Target, the HMA domain-containing protein of Leadbetterella byssophila: MKEPHPQLPELMQRIIFRTDPPSLLKLETLSIELKNVGISNFDVDFETCEISVVCPHVKSIQQVECALRKAGFKCPRLK

Starting antibody Fv, with heavy (HC) and light (LC) chains each numbered sequentially: VH: QVQLKESGPGLVAPSQSLSITCTVSGFSLAFVHMNWVRQPPGKGLEWLGMIDFLGKTSYNSALKSRLSISKDNSKSQVFLKMNSLHTDDTARYYCARTKQLEFAYWGQGTTLTVSS VL: DIQMTQSPASLSASVGETVTITCRASGNIYYQLAWYQQKQGKSPQLLVYYVDILADGVPSRFSGSGSGTQYSLKINSLQPEDFGSYYCQHIFNLPYTFGGGTKLEIK

The two are predicted to dock like this:
Amino acid sequence: MKEPHPQLPELMQRIIFRTDPPSLLKLETLSIELKNVGISNFDVDFETCEISVVCPHVKSIQQVECALRKAGFKCPRLK
Amino acid sequence: QVQLKESGPGLVAPSQSLSITCTVSGFSLAFVHMNWVRQPPGKGLEWLGMIDFLGKTSYNSALKSRLSISKDNSKSQVFLKMNSLHTDDTARYYCARTKQLEFAYWGQGTTLTVSS
Amino acid sequence: DIQMTQSPASLSASVGETVTITCRASGNIYYQLAWYQQKQGKSPQLLVYYVDILADGVPSRFSGSGSGTQYSLKINSLQPEDFGSYYCQHIFNLPYTFGGGTKLEIK
Repeated sequence: MKEPHPQLPELMQRIIFRTDPPSLLKLETLSIELKNVGISNFDVDFETCEISVVCPHVKSIQQVECALRKAGFKCPRLK
Repeated sequence: QVQLKESGPGLVAPSQSLSITCTVSGFSLAFVHMNWVRQPPGKGLEWLGMIDFLGKTSYNSALKSRLSISKDNSKSQVFLKMNSLHTDDTARYYCARTKQLEFAYWGQGTTLTVSS
Repeated sequence: DIQMTQSPASLSASVGETVTITCRASGNIYYQLAWYQQKQGKSPQLLVYYVDILADGVPSRFSGSGSGTQYSLKINSLQPEDFGSYYCQHIFNLPYTFGGGTKLEIK
């Protein structure tokens, strides 16, 4: 039996959140907050309001959500 | 309707400088990362550098002393400058935009020839 | 910096054959591996990302696999439109380096 990306939740190397609209100030703060938890690789899709983040394991999902809220995003939702 | 188009001088003498412009449409530069990639004739792709949405740059370590990337969000333009050109810098130069971290959108590229 | 070593550099195959292209990273890239197809005279196009997810419009005869430092692209039942060059790239961290490429030619 083939397992696509086994342990994806624990080996989730890419996390996508749908959020309220970004702004440069929020993104600047987000960059700082993510760097504080060891995450430097992320991208934003302005049209869908999605933030994609590279992180090493499942506990990083909570850290990313926390960073989003600290940066001023009000309604981050895991996609 | 995401579009990227590179424009540059075509032919440049050795030791001179290169300036290539990537003009974009269909999106805002303020919220994307933009990358530069080159390809010498008959050879592979070489990542040159990136400018992130905050304007921070990162460069290929072998080339970083000669490279400068900048952008003007209001003009929808990204700029690549390279100093002290060698004939080995002859290549097709591409700009590329990420989507969810991947290089999903590429320009058609512009050819630079470095020759006496 | 993480370097990508791609093999083979060139490959000749007939329509209907199955081929495999490999890519080795000099350090763990945690599944952050993409493949690009470049047809002669054209810009590269994203083919596969996150190891094994096909980009939109890519036929199911393409498949990716791998983990850690070792990754592969497999093309089943080659078609005439599949000939060209293929590049791997990691996007785990900066710099986002490419493999040296594989030129796939019709036999």

All structures and changes in binding described here were predicted, not measured.

## Variant 1

The HC L101F + LC Y31M + LC N93R variant's predicted affinity sank below that of the starting sequence, which remained the working design. HC L101 had rested against target R14, N41, F42, D43 and S52, and LC Y31 against target Q13, while LC N93 had no stable partner. No reliable structure emerged to explain the loss.

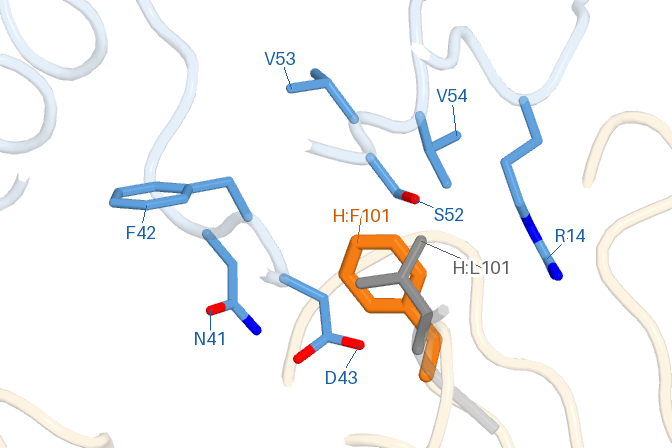
HC L101F near target R14, D43 and S52, with the old side chain gray, the new one orange and target residues blue. Only one of the repeated predictions is pictured each time, with dashes for its possible hydrogen bonds; some don't hold up in repeat predictions, and the text doesn't count them.

## Variant 2

Relative to the working design, HC A30Y + LC F92G sharply lowered predicted affinity. HC A30 had touched target L24, while LC F92 had covered target V54 and made a backbone hydrogen bond to target N41. Crowding by tyrosine or a cavity left by glycine could be responsible, but the complex could not be modelled reliably.

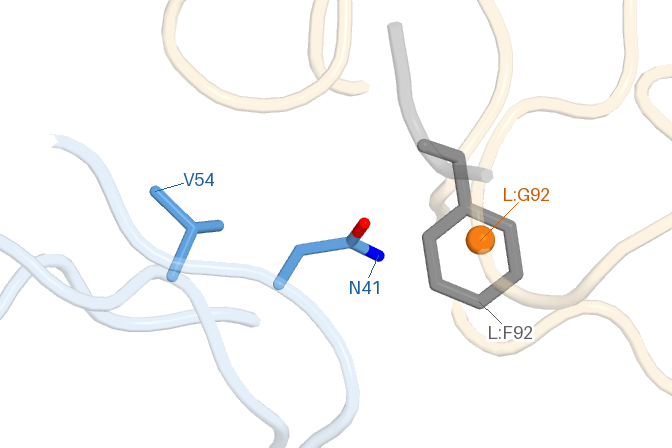
LC F92G near target N41 and V54.

## Variant 3

With HC L54W + LC I91P, interaction with the target was predicted to be strongly disfavoured. HC L54 had lain against target E28, and the LC I91 backbone had hydrogen-bonded to target N41. The new arrangement was uncertain; tryptophan may have been too large, or proline may have distorted its loop.

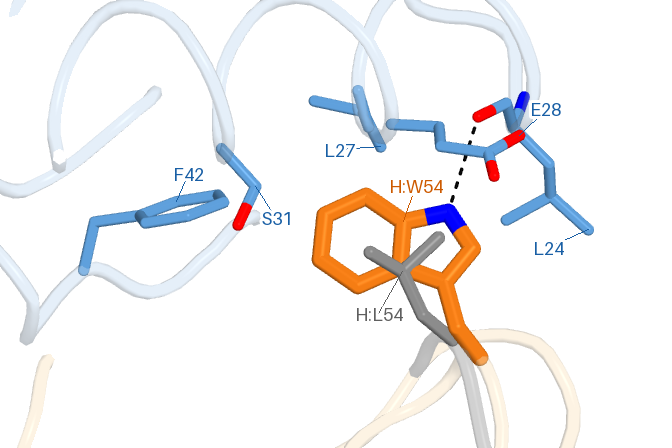
HC L54W near target L27, E28 and S31.

## Variant 4

The sequence containing LC Y30R + LC Q32F + LC Y50M was predicted to bind far more loosely. The original residues had contacted target Q13, R14 and V54, along with H5 and L8 near its N terminus. Phenylalanine cannot reproduce the glutamine's hydrogen bond to target R14, but without a dependable structure the cause remained open.

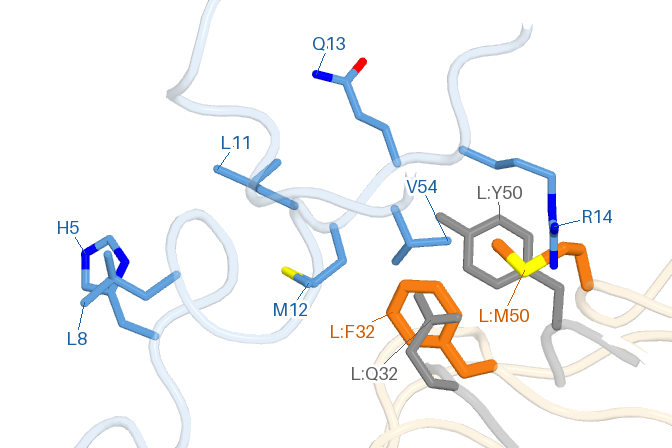
LC Y50M + LC Q32F near target H5, L8, R14 and V54.

## Variant 5

The HC Q100H + LC I91V variant's predicted affinity rose far above the working design's, and both edits were carried forward. HC H100 kept the glutamine's backbone hydrogen bonds to target R14 and D43 and its bond to target E50. It added a hydrogen bond to target S52 and packed against both E50 and S52, suggesting that a flat, polar ring suited this strand surface.

LC V91 preserved the backbone bond to target N41. Nearby, LC Q32 gained packing with target R14, and HC L101 lost touch with target S52.

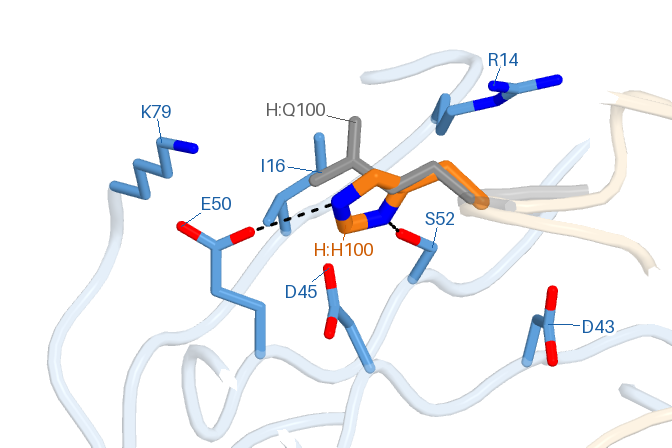
HC Q100H near target R14, D43, E50 and S52.

## Variant 6

Against the new working design, HC H33N + HC L101F greatly reduced computed affinity. HC H33 had hydrogen-bonded to the target F42 backbone and leaned on target D43, whereas asparagine only grazed them. HC F101 extended the leucine's contacts to target S52, V53 and V54. This gain may have been outweighed by losses, which also included the contacts of HC A30, HC H100 and LC V91 with target L24, S52 and N41, respectively.

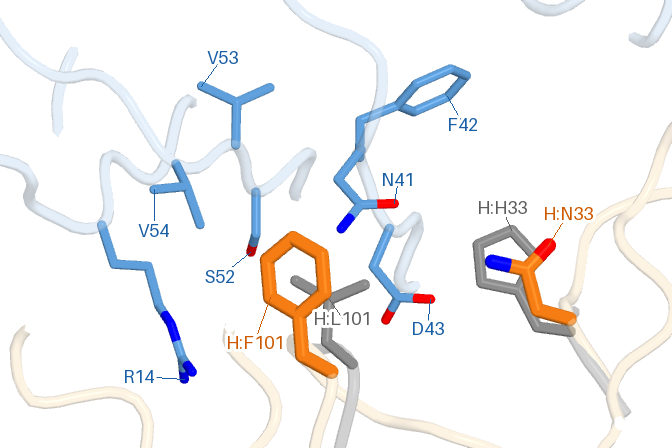
HC L101F + HC H33N near target F42, D43 and V54.

## Variant 7

With LC Y30F + LC Y31F + LC Y50D, the modelled interaction was heavily disfavoured. Both phenylalanines left target Q13, and LC F31 also exchanged target K2 for H5. LC Y50 had packed against and hydrogen-bonded to target K2 and R14, but aspartate merely brushed target H5. This general retreat of the light chain probably contributed.

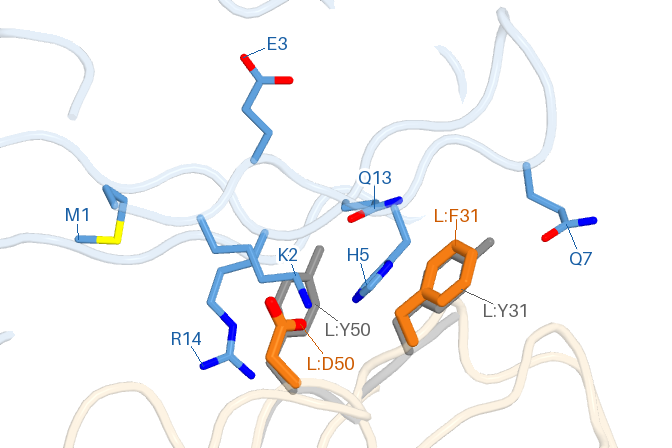
LC Y50D + LC Y31F near target K2, H5, Q13 and R14.

## Variant 8

The sequence containing HC F53L + HC L101F was predicted to bind more tightly and became the working design. HC L53 retained the phenylalanine's hydrophobic partners, target L27, F42 and V44. HC F101 again reached target S52, V53 and V54, and HC H33 gained a hydrogen bond to target D43.

LC V91, LC F92 and LC Y96 lost their hydrogen bonds to target N41, so broader packing may have compensated. Since HC L101F had also appeared in poorer variants, any benefit seemed to depend on its surroundings.

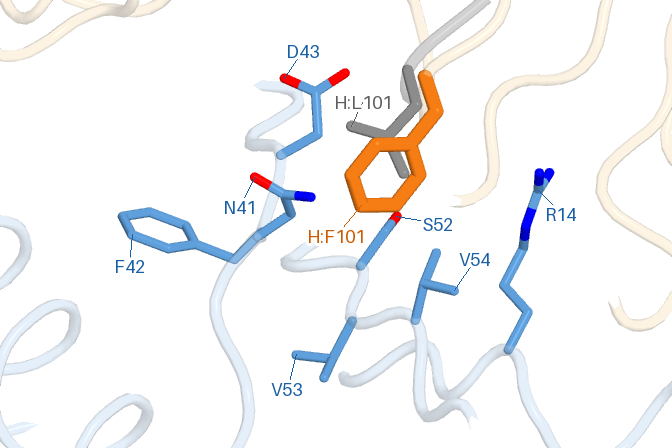
HC L101F near target N41, S52, V53 and V54.

## Variant 9

With the working design as the baseline, HC H33N + HC E102D + LC Y50S raised predicted affinity, and all three edits were kept. HC N33 gave up the histidine's contacts with target D43 but, unlike in variant 6, held the hydrogen bond to the target F42 backbone. HC D102 maintained the salt bridge to target R14 with a shorter side chain. LC S50 scarcely reached target R14, where tyrosine had packed against both it and target L11. These contacts did not explain the gain.

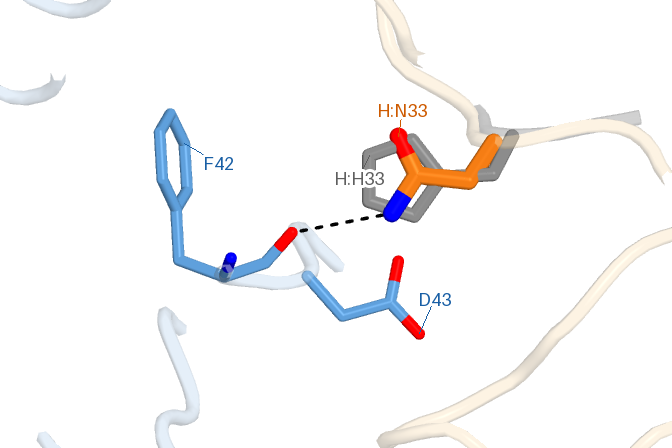
HC H33N near target F42 and D43.

## Variant 10

Under HC H100Q + LC Y96F, interaction was computed to be much less favourable. Restoring glutamine removed the ring's packing against target I16, E50 and S52 and its hydrogen bond to S52. LC F96 lost only a marginal contact with target N41. Together with variant 5, this pointed to HC H100 as important, although neither variant isolated it.

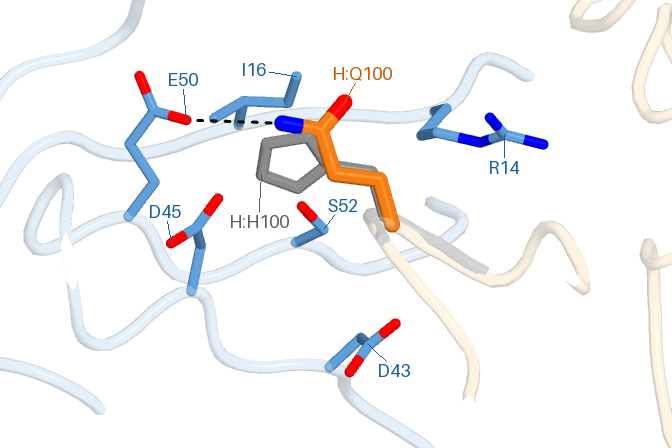
HC H100Q near target I16, E50 and S52.

## Variant 11

The HC K99H + LC N28V variant's predicted affinity stayed about level with the working design's, and the edits were not adopted. Histidine replaced the lysine's salt bridge to target D45 with a hydrogen bond and packing, apparently an even exchange. LC position 28 had no lasting contact before or after.

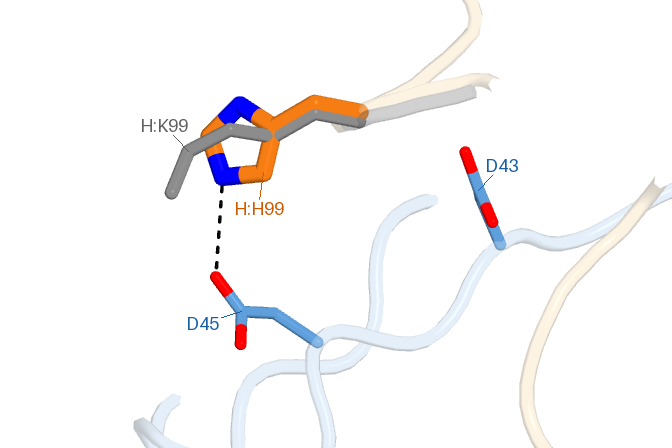
HC K99H near target D43 and D45.

## Variant 12

Compared with the working design, HC A30N + LC Q32A left computed affinity near baseline, and neither edit was kept. HC N30 touched target L24 as alanine had. LC A32 lost the glutamine's hydrogen bond to target R14 and most contact with target V54, suggesting that these were dispensable here.

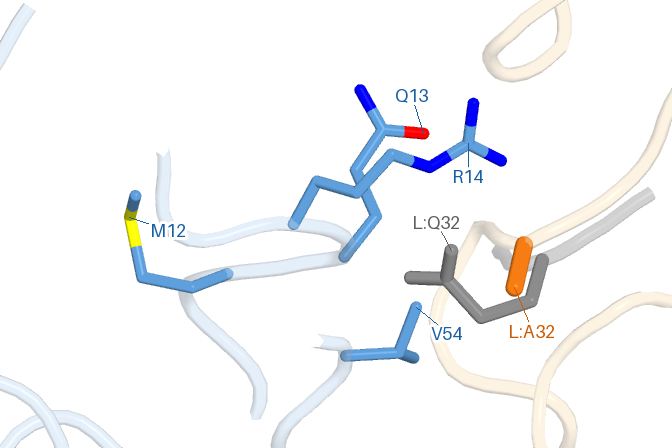
LC Q32A near target Q13, R14 and V54.

## Variant 13

With HC F101Q + HC D102K, binding was predicted to be strongly disfavoured, and no trustworthy structure resulted. The edits removed a broadly packed aromatic ring and put a positive charge where aspartate had paired with target R14. Lost packing and charge repulsion were both plausible causes.

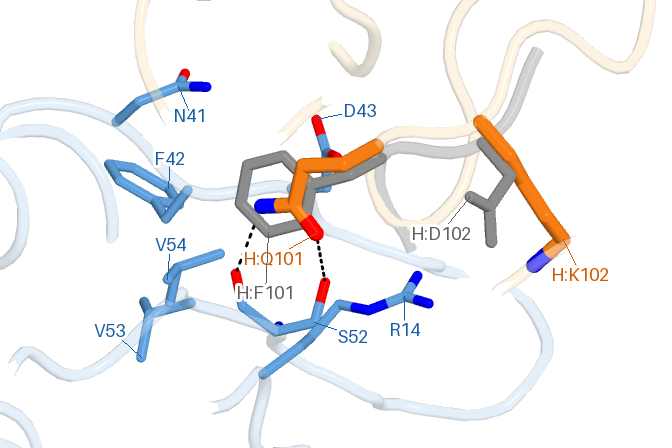
HC F101Q + HC D102K near target R14, F42 and V54.

## Variant 14

The sequence containing HC T98S + LC Y31F bound much more loosely in the prediction. Serine kept the threonine's hydrogen bond to target D43. LC F31 skimmed target L11, where tyrosine had lacked a stable partner, and LC S50 gained a hydrogen bond to target R14. Such small shifts did not account for the decline.

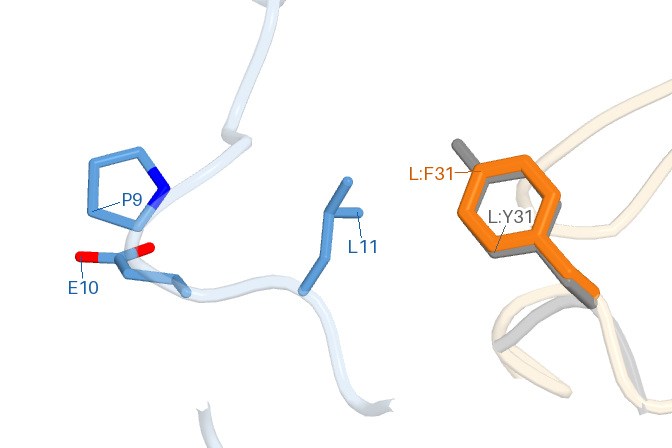
LC Y31F near target P9, E10 and L11.

## Variant 15

The HC F31M + LC Y30F + LC L94G variant's expected affinity fell far below the working design's. HC M31 still met target S23, L24 and F46 but missed target L27, perhaps filling this hydrophobic patch less fully than the ring had. LC F30 stayed on target M12, LC G94 lost a faint contact with target N41, and HC F101 no longer packed against target R14.

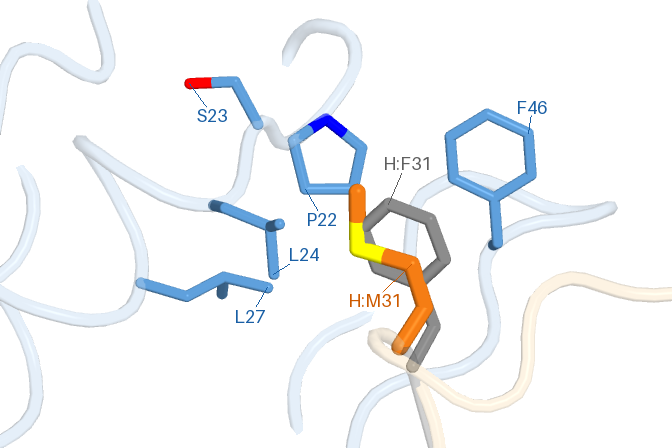
HC F31M near target S23, L24, L27 and F46.

## Variant 16

Relative to the working design, HC L54E + HC F101W + LC G27P steeply lowered predicted affinity, leaving the binding geometry unresolved. Glutamate may have repelled target E28, the leucine's former partner, and tryptophan may have overfilled the phenylalanine's site. LC G27 had no consistent target contact, though proline could have reshaped its loop.

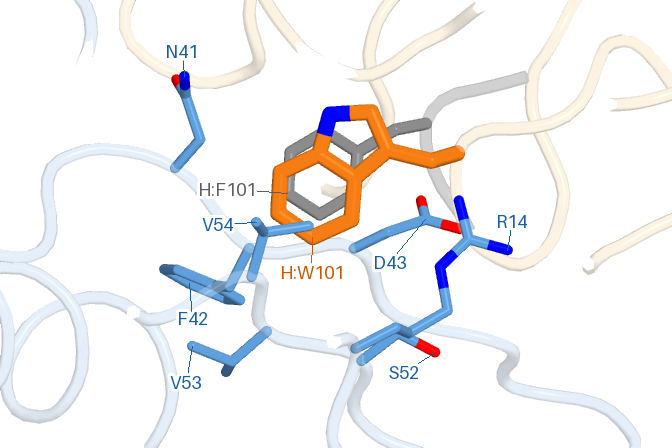
HC F101W near target R14, F42, S52 and V54.

## Variant 17

With HC N33A + LC Y31F, the modelled interaction was far less favourable. Alanine lost the asparagine's hydrogen bond to the target F42 backbone, and HC L53 parted from target V44. LC F31 gained packing against target Q13. The missing bond was a plausible cause, but every variant containing LC Y31F had fared badly, so either edit could have contributed.

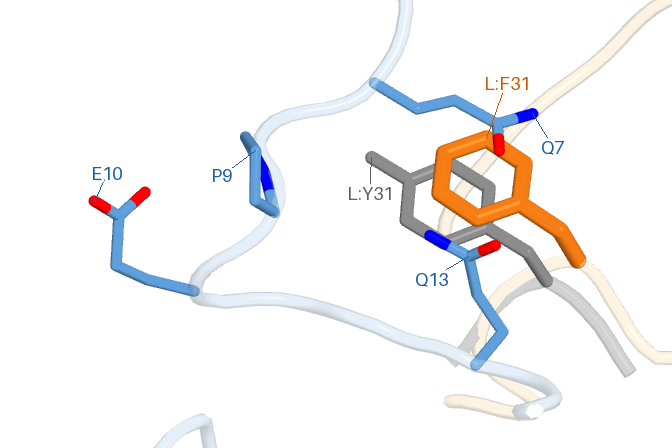
LC Y31F near target Q7, P9, E10 and Q13.

## Final design

The best design was variant 9, predicted to bind far better than the start. It carried HC H33N + HC F53L + HC Q100H + HC L101F + HC E102D + LC Y50S + LC I91V.

Final sequence: VH: QVQLKESGPGLVAPSQSLSITCTVSGFSLAFVNMNWVRQPPGKGLEWLGMIDLLGKTSYNSALKSRLSISKDNSKSQVFLKMNSLHTDDTARYYCARTKHFDFAYWGQGTTLTVSS VL: DIQMTQSPASLSASVGETVTITCRASGNIYYQLAWYQQKQGKSPQLLVYSVDILADGVPSRFSGSGSGTQYSLKINSLQPEDFGSYYCQHVFNLPYTFGGGTKLEIK

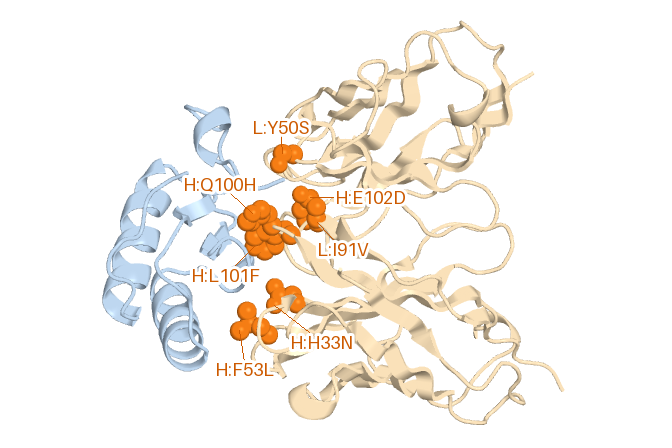
The final complex, with the target pale blue, the binder pale orange and side chains that differ from the start as orange spheres.

## What the predictions favoured

The predictions favoured an interface centred on the third HC binding loop: histidine at HC 100 against target E50 and S52, phenylalanine at HC 101 across target F42, V53 and V54, and an acid at HC 102 facing target R14. Polar side chains at HC 98 and HC 99 engaged target D43 and D45. Around this core, the preferred design had a hydrogen-bonding residue at HC 33 for the target F42 backbone, with an aromatic ring at HC 31 and leucine at HC 53 covering the hydrophobic patch around target L27. Small residues were tolerated at LC 32 and LC 50.

Because edits always came in groups, the cautions remained inferences. The predictions argued against glutamine or tryptophan at HC 101, a positive charge at HC 102, alanine at HC 33, very bulky or acidic residues at HC 54, replacing the tyrosines at LC 30 and LC 31, and introducing proline or glycine into the LC loops.